Minibinder design review: RNA 2',3'-cyclic phosphodiesterase

The target was RNA 2',3'-cyclic phosphodiesterase from Sporosarcina.

Target sequence, possibly one domain of the protein: MAQHYFIGITAADSASELAEKFRVKYLLKEKYKVLPHKDDLHITMRYIGEMNEKSAEMLISSLHKIASDHPCFSTSLTGLEFFGSSTGPRVVYLSVKKVNAMCNLQRQIARRTEKILDLEKDTRFVPHVTIAKKRKTADKMQLVKEEIIPIPIHINGFTLFKINPNVIPSYESIEYFPLKKS

Starting minibinder sequence: MDELYRRIRRALYDYFISPGQGDFDGDETLEEVIEVAREALEEEFGDAPPPDDPVLREAARRFLEKYGIRQ

Co-folded model of the target and the binder:
């Protein structure tokens, strides 16, 4: 069975309470097939897919080098948003403030990952934490984008995750990459 | 024809793979991928091919071949 991976930043501790609040408010459990487990909440930095063991070793070494030179930084959860139609959103997510440090880290991760694994260039980054996806029905619904008093997130590192699609929680930490403490 | 395929391929990448618009588990079915592509094209261009369009289905199949989890 092929194994699939992505690089991300866990948001389990920072986002779980807010995710549950919005899931209850908008009845997302009734409307969506997938509500990520609290331990699976994350910010995706780069989706990978399959990779062989040799490529994984090269990638892990390069990601450690990136992390050792990149300072820790802070961002925040800023609200509730969605991708897709306002009457039938495909993905409901918590918005994350797009600070320069996060963009710099994402760019370095993406460039190295793309080079080592010969992946297509990723040209768009909107940091977010998915809290519901895959609609149960085509029934129209109302979802309103909401701003909140920002909830700080301190970013100390990122993780190479393996996807285990038939297990909950589904994302297994393969390697953690601690950022440079300043 | 090449333009339609290119639009579909780009839309699927943006909606599933790019961290700016999507969230891909890799276990999506062909029909789920087709539905997303049609939604994306309708949103961007105001029109989309029917679900049985051969270019659309081939693009969705190639997307799953490249990015999907194989069981």

All structures and binding effects described here were predicted by computation, and none was measured.

The first trial made Q21→Y in a binder loop, and predicted binding was about unchanged. The glutamine had rested against target R124 and hydrogen-bonded through its backbone to target R90. Tyrosine packed against target F83 and R124 and hydrogen-bonded to R124, but the backbone bond disappeared, as did the Y15 bond to target R90 and the D23 salt bridge to target K133. These changes may have cancelled out, and the starting design remained the current lead.

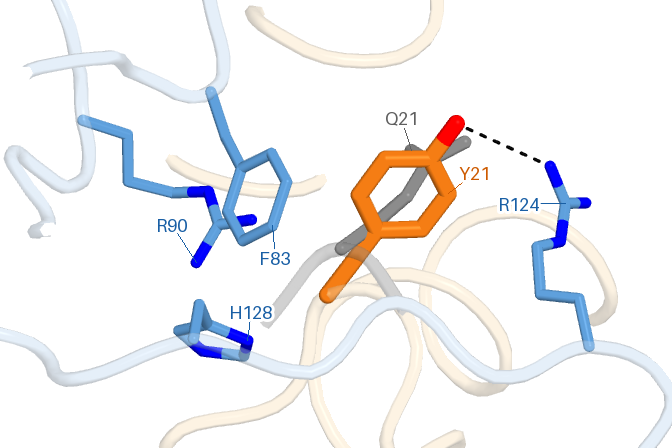
Q21→Y with target F83, R90, R124 and H128, showing the old side chain in gray, the new one in orange and target residues in blue. Each close-up shows one of several predicted models, with close polar atoms joined by dashes; the text follows the consensus of the predictions, so the two can differ.

D14→A, in the binder's first helix, was predicted to be harmless but no improvement. Aspartate had formed a salt bridge with target R124, whereas alanine made no lasting contact, so that charge pair seemed dispensable. The mutation was not kept.

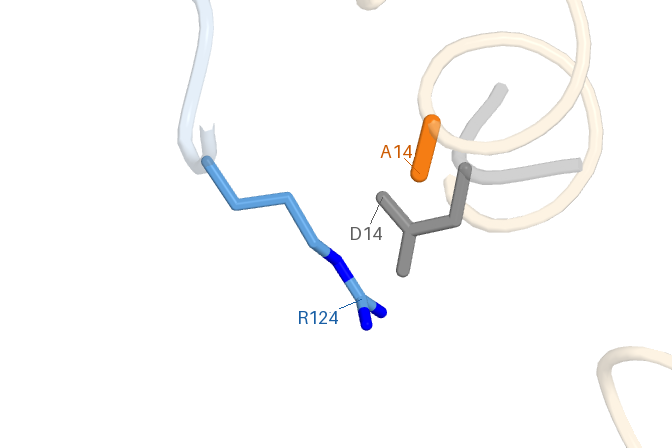
D14→A with target R124.

Shortening a binder loop residue with E28→D left predicted binding much as it was. Aspartate preserved the salt bridge to target K134 without glutamate's packing against it. Elsewhere, D25 settled against target I163, while Y15 and Q21 lost their backbone bonds to target R90. Either acid apparently served here, and the current lead kept E28.

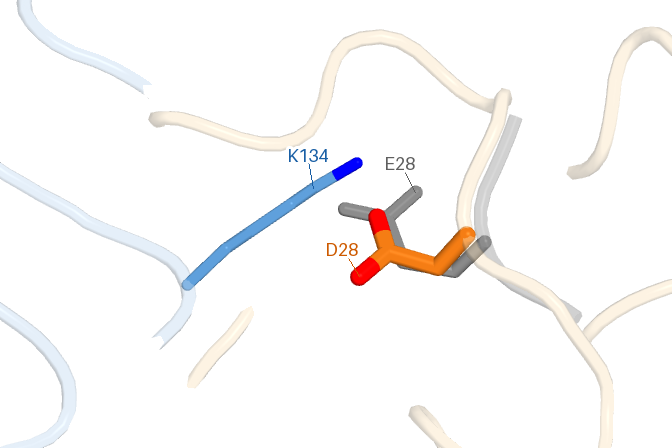
E28→D with target K134.

D14→F brought neither a predicted gain nor a loss. The ring lay against target R124 in place of the salt bridge, and binder Q21 lost its contacts with target R90 and R124. With acidic, small and aromatic residues faring alike, position 14 looked permissive. D14 stayed.

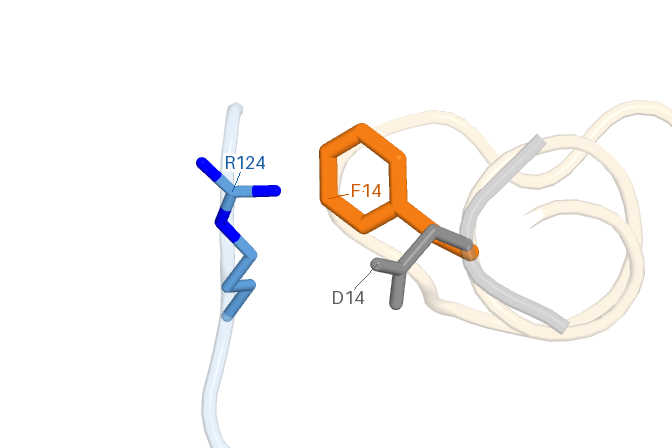
D14→F with target R124.

With Y67→L, in the binder's third helix, predicted binding held roughly level. Tyrosine had made backbone hydrogen bonds to target H4 and Y47 and a further bond to target E120; leucine only grazed target H4 and E50. Binder P19 gained packing with target M45 and E39 a salt bridge to target R90, while the Y15 and Q21 bonds to R90 and the D23 bridge to target K133 were lost. Tyrosine seemed inessential, but leucine was not adopted.

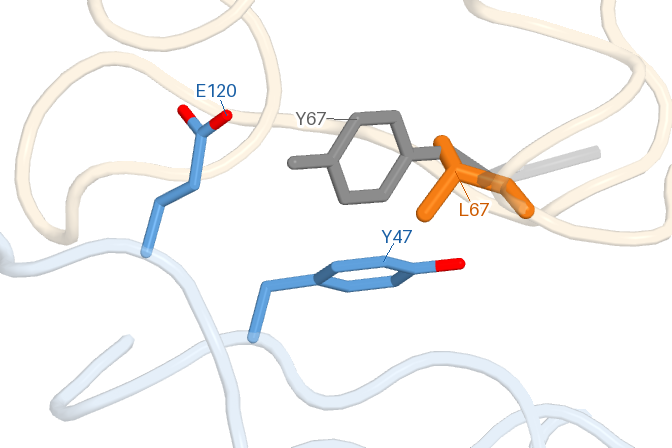
Y67→L with target Y47 and E120.

D23→E, in the binder loop, made predicted binding stronger. Aspartate had packed against target T130 and K133, with a hydrogen bond to the former and a salt bridge to the latter. Glutamate retained all of this and also reached target V91. Binder P19 gained a backbone-to-backbone bond with target V126, although Q21 stopped packing against target R124. The extra methylene probably let the acid fill the site better while keeping its polar partners. This design became the current lead.

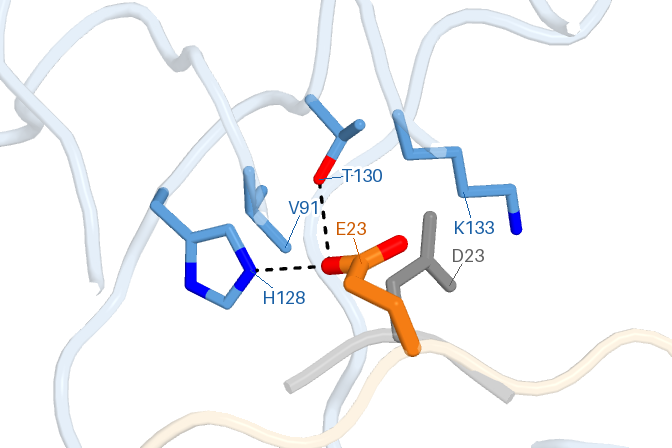
D23→E with target V91, H128, T130 and K133.

E32→H, in the binder's second helix, gave a predicted loss. In the current lead, glutamate only brushed target K33 and K134, whereas histidine packed against K134. Despite that closer contact, removing a negative charge near two lysines plausibly cost electrostatic attraction. E32 was retained.

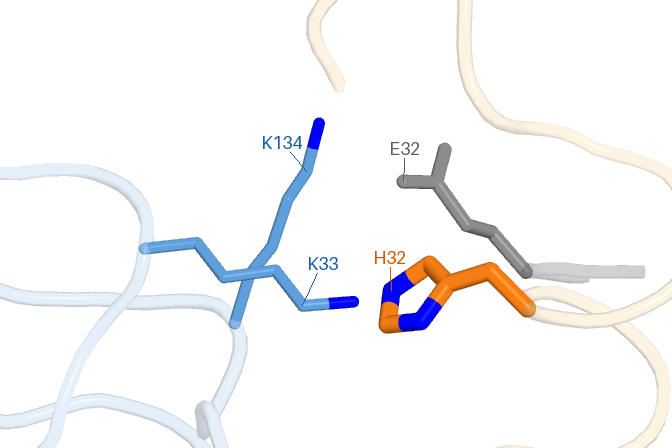
E32→H with target K33 and K134.

The E23→R variant was predicted to bind far more weakly. Glutamate had engaged target V91, T130 and K133, but with arginine no reliable bound arrangement emerged, so new contacts could not be assigned. A bulky positive side chain beside target K133 would be expected to turn attraction into repulsion. The current lead kept E23.

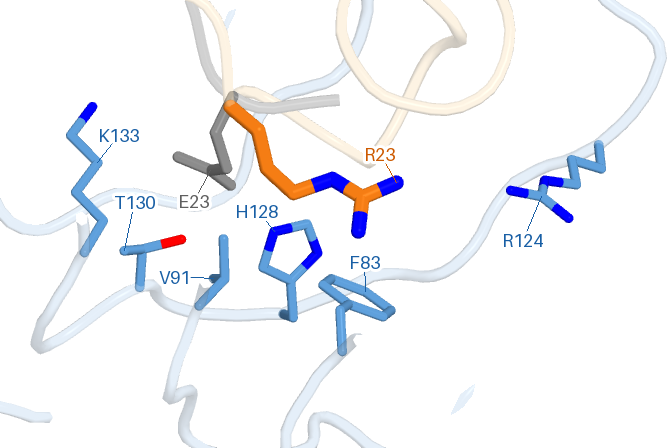
E23→R with target F83, V91, R124, H128, T130 and K133.

Y15→K, in the binder's first helix, was predicted to be helpful. Like tyrosine, lysine packed against target R90 and hydrogen-bonded to it through the backbone. It also placed a positive charge near that arginine, which is ordinarily unfavorable, so the contacts did not explain the gain. K15 joined E23 in the current lead.

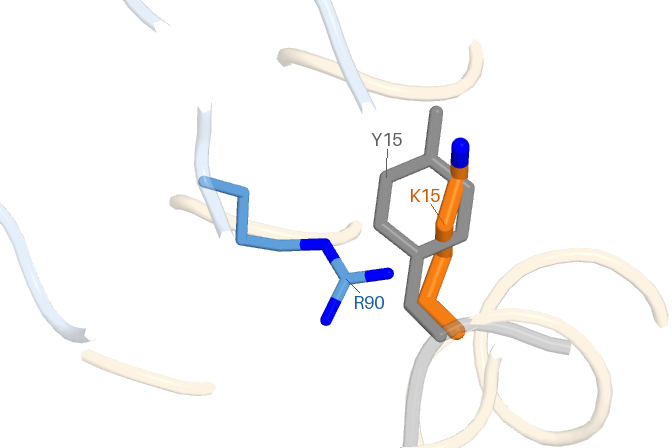
Y15→K with target R90.

R9→K, in the same helix, made no appreciable difference to predicted binding. R9 had formed a salt bridge with target E120 in the starting design, but had no persistent target contact in the current lead, and lysine made none either. That fitted the neutral result, and R9 stayed.

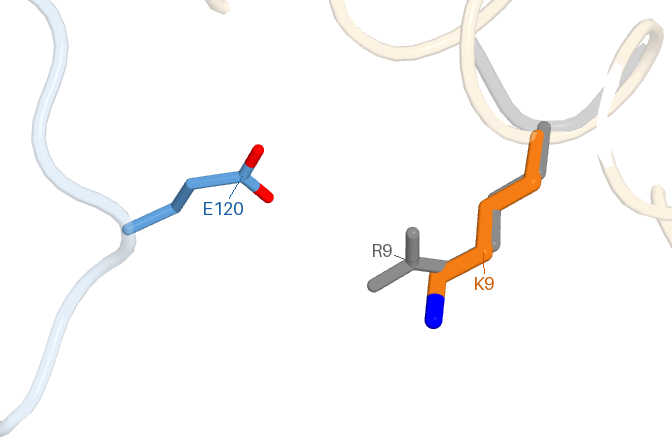
R9→K with target E120.

The design carrying Y67→R was predicted to bind more tightly. By then, tyrosine made backbone bonds to target H4 and Y47, and arginine preserved only the one to H4. Binder E23 gained a hydrogen bond to target H128, while D25 lost a salt bridge to target K134, G68 its backbone bond to H4, and I69 its packing against target P165. A positive charge might suit the neighborhood of target E50 and E120, consistent with leucine bringing no gain, but no salt bridge appeared and the cause remained uncertain. R67 was carried into the current lead.

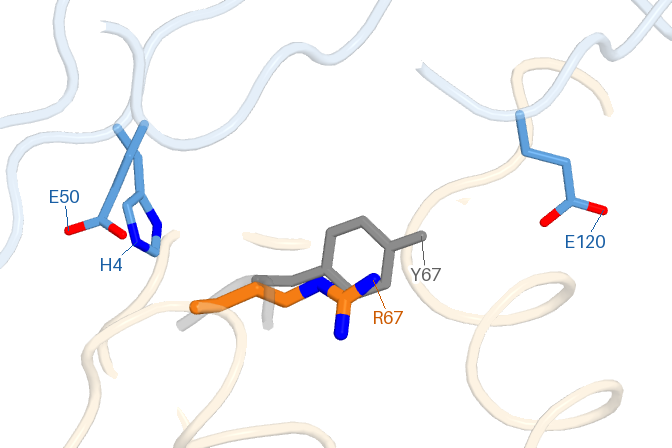
Y67→R with target H4, E50 and E120.

G20→P, in the binder loop, caused a large predicted loss. Glycine had only skimmed target F83, R124, F125 and V126. Proline packed against target F83 and H128, but neighboring P19 lost its packing with target D122 and F125, and binder Y13 also came away from D122. Proline restricts backbone angles and lacks an amide hydrogen, so it may have distorted the loop and displaced these residues. It was discarded.

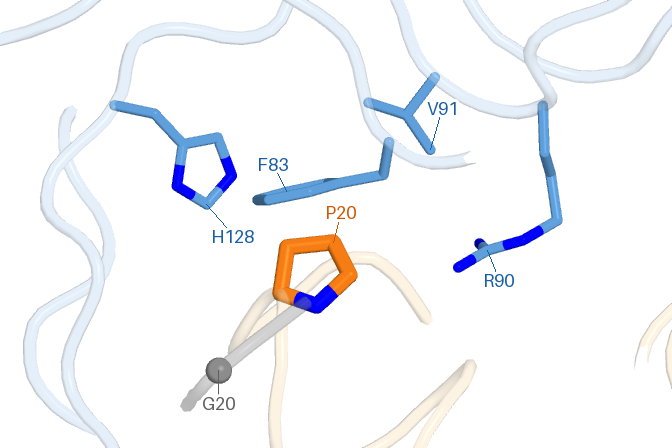
G20→P with target F83, R90, V91 and H128, with the old binder laid onto the new pose.

At the same position, G20→S produced a predicted gain. Serine lightly touched the same target residues as glycine, plus H128, and formed no clear new bond. The contacts offered little explanation, though a small side chain may have steadied the loop without imposing proline's geometry. S20 entered the current lead.

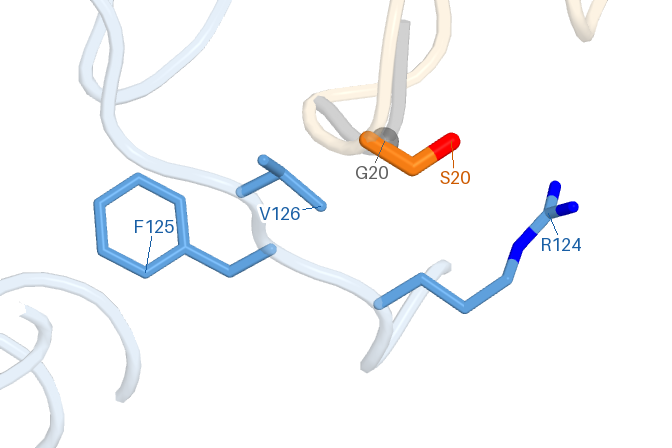
G20→S with target R124, F125 and V126.

Predicted binding was much weaker after Q21→D. Both residues packed against target F83, but aspartate lacked glutamine's backbone bond to target R90. Binder S20 gained a bond to the backbone of target F125 and packing with V126, while P19 lost its backbone bond to V126 and D25 its packing with target I163. The tyrosine variant had also lost the R90 bond without a predicted penalty, albeit in an earlier design. A short, charged side chain beside F83 and the shifted loop contacts were therefore likelier causes. Q21 stayed.

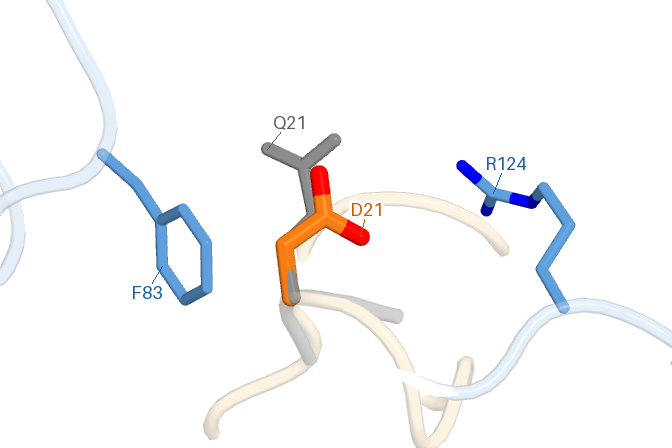
Q21→D with target F83 and R124.

E32→R was predicted to be harmful. Glutamate now formed a salt bridge with target K33, whereas arginine made only glancing contact with target R90 and K134. Binder E23 also lost its bond to target H128 and D25 its packing with target I163, although binder R10 was no longer close to the like charge of target R124. Together with the histidine result, this suggested that the basic patch preferred an acid. The mutation was rejected.

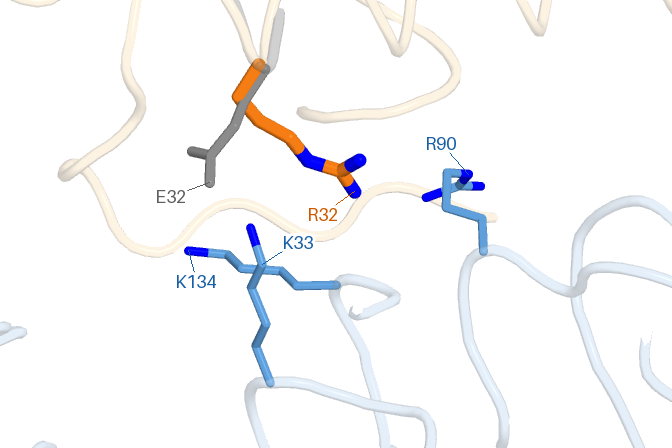
E32→R with target K33, R90 and K134.

The best design overall carried Y15→K/G20→S/D23→E/Y67→R. Its predicted binding was much stronger than that of the starting design, and its interface was modelled with confidence.

Final sequence: MDELYRRIRRALYDKFISPSQGEFDGDETLEEVIEVAREALEEEFGDAPPPDDPVLREAARRFLEKRGIRQ

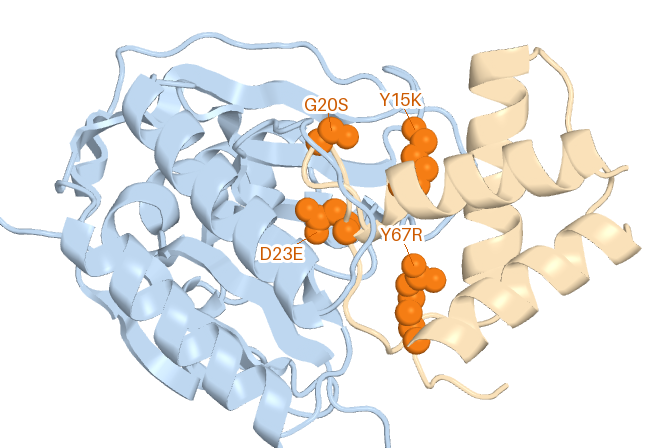
The whole final complex, with the target in pale blue, the binder in pale orange and side chains that differ from the start as orange spheres.

The predictions favored an acidic binder surface facing the target's lysines. The clearest preference was for glutamate at binder position 23, which in the final model packed against target V91, hydrogen-bonded to H128 and T130, and paired with K133. Glutamate was also favored at position 32, opposite target K33. Binder D25, D27 and E28 added salt bridges to target K133 and K134. Position 28 accepted either acid, while the other two were never varied.

The preceding stretch of binder loop appeared to need a close fit, with P19 against target D122, F125 and V126, a small serine at 20, and an uncharged residue such as glutamine at 21 against target F83. Binder I17 and F24 supplied hydrophobic packing against target Y47, though neither was tested. Lysine at 15 and arginine at 67 were favored for reasons the contacts left unclear, while positions 9 and 14 tolerated the replacements tried. The predictions argued most strongly against proline at 20, aspartate at 21 and arginine at 23, and also against histidine or arginine at 32.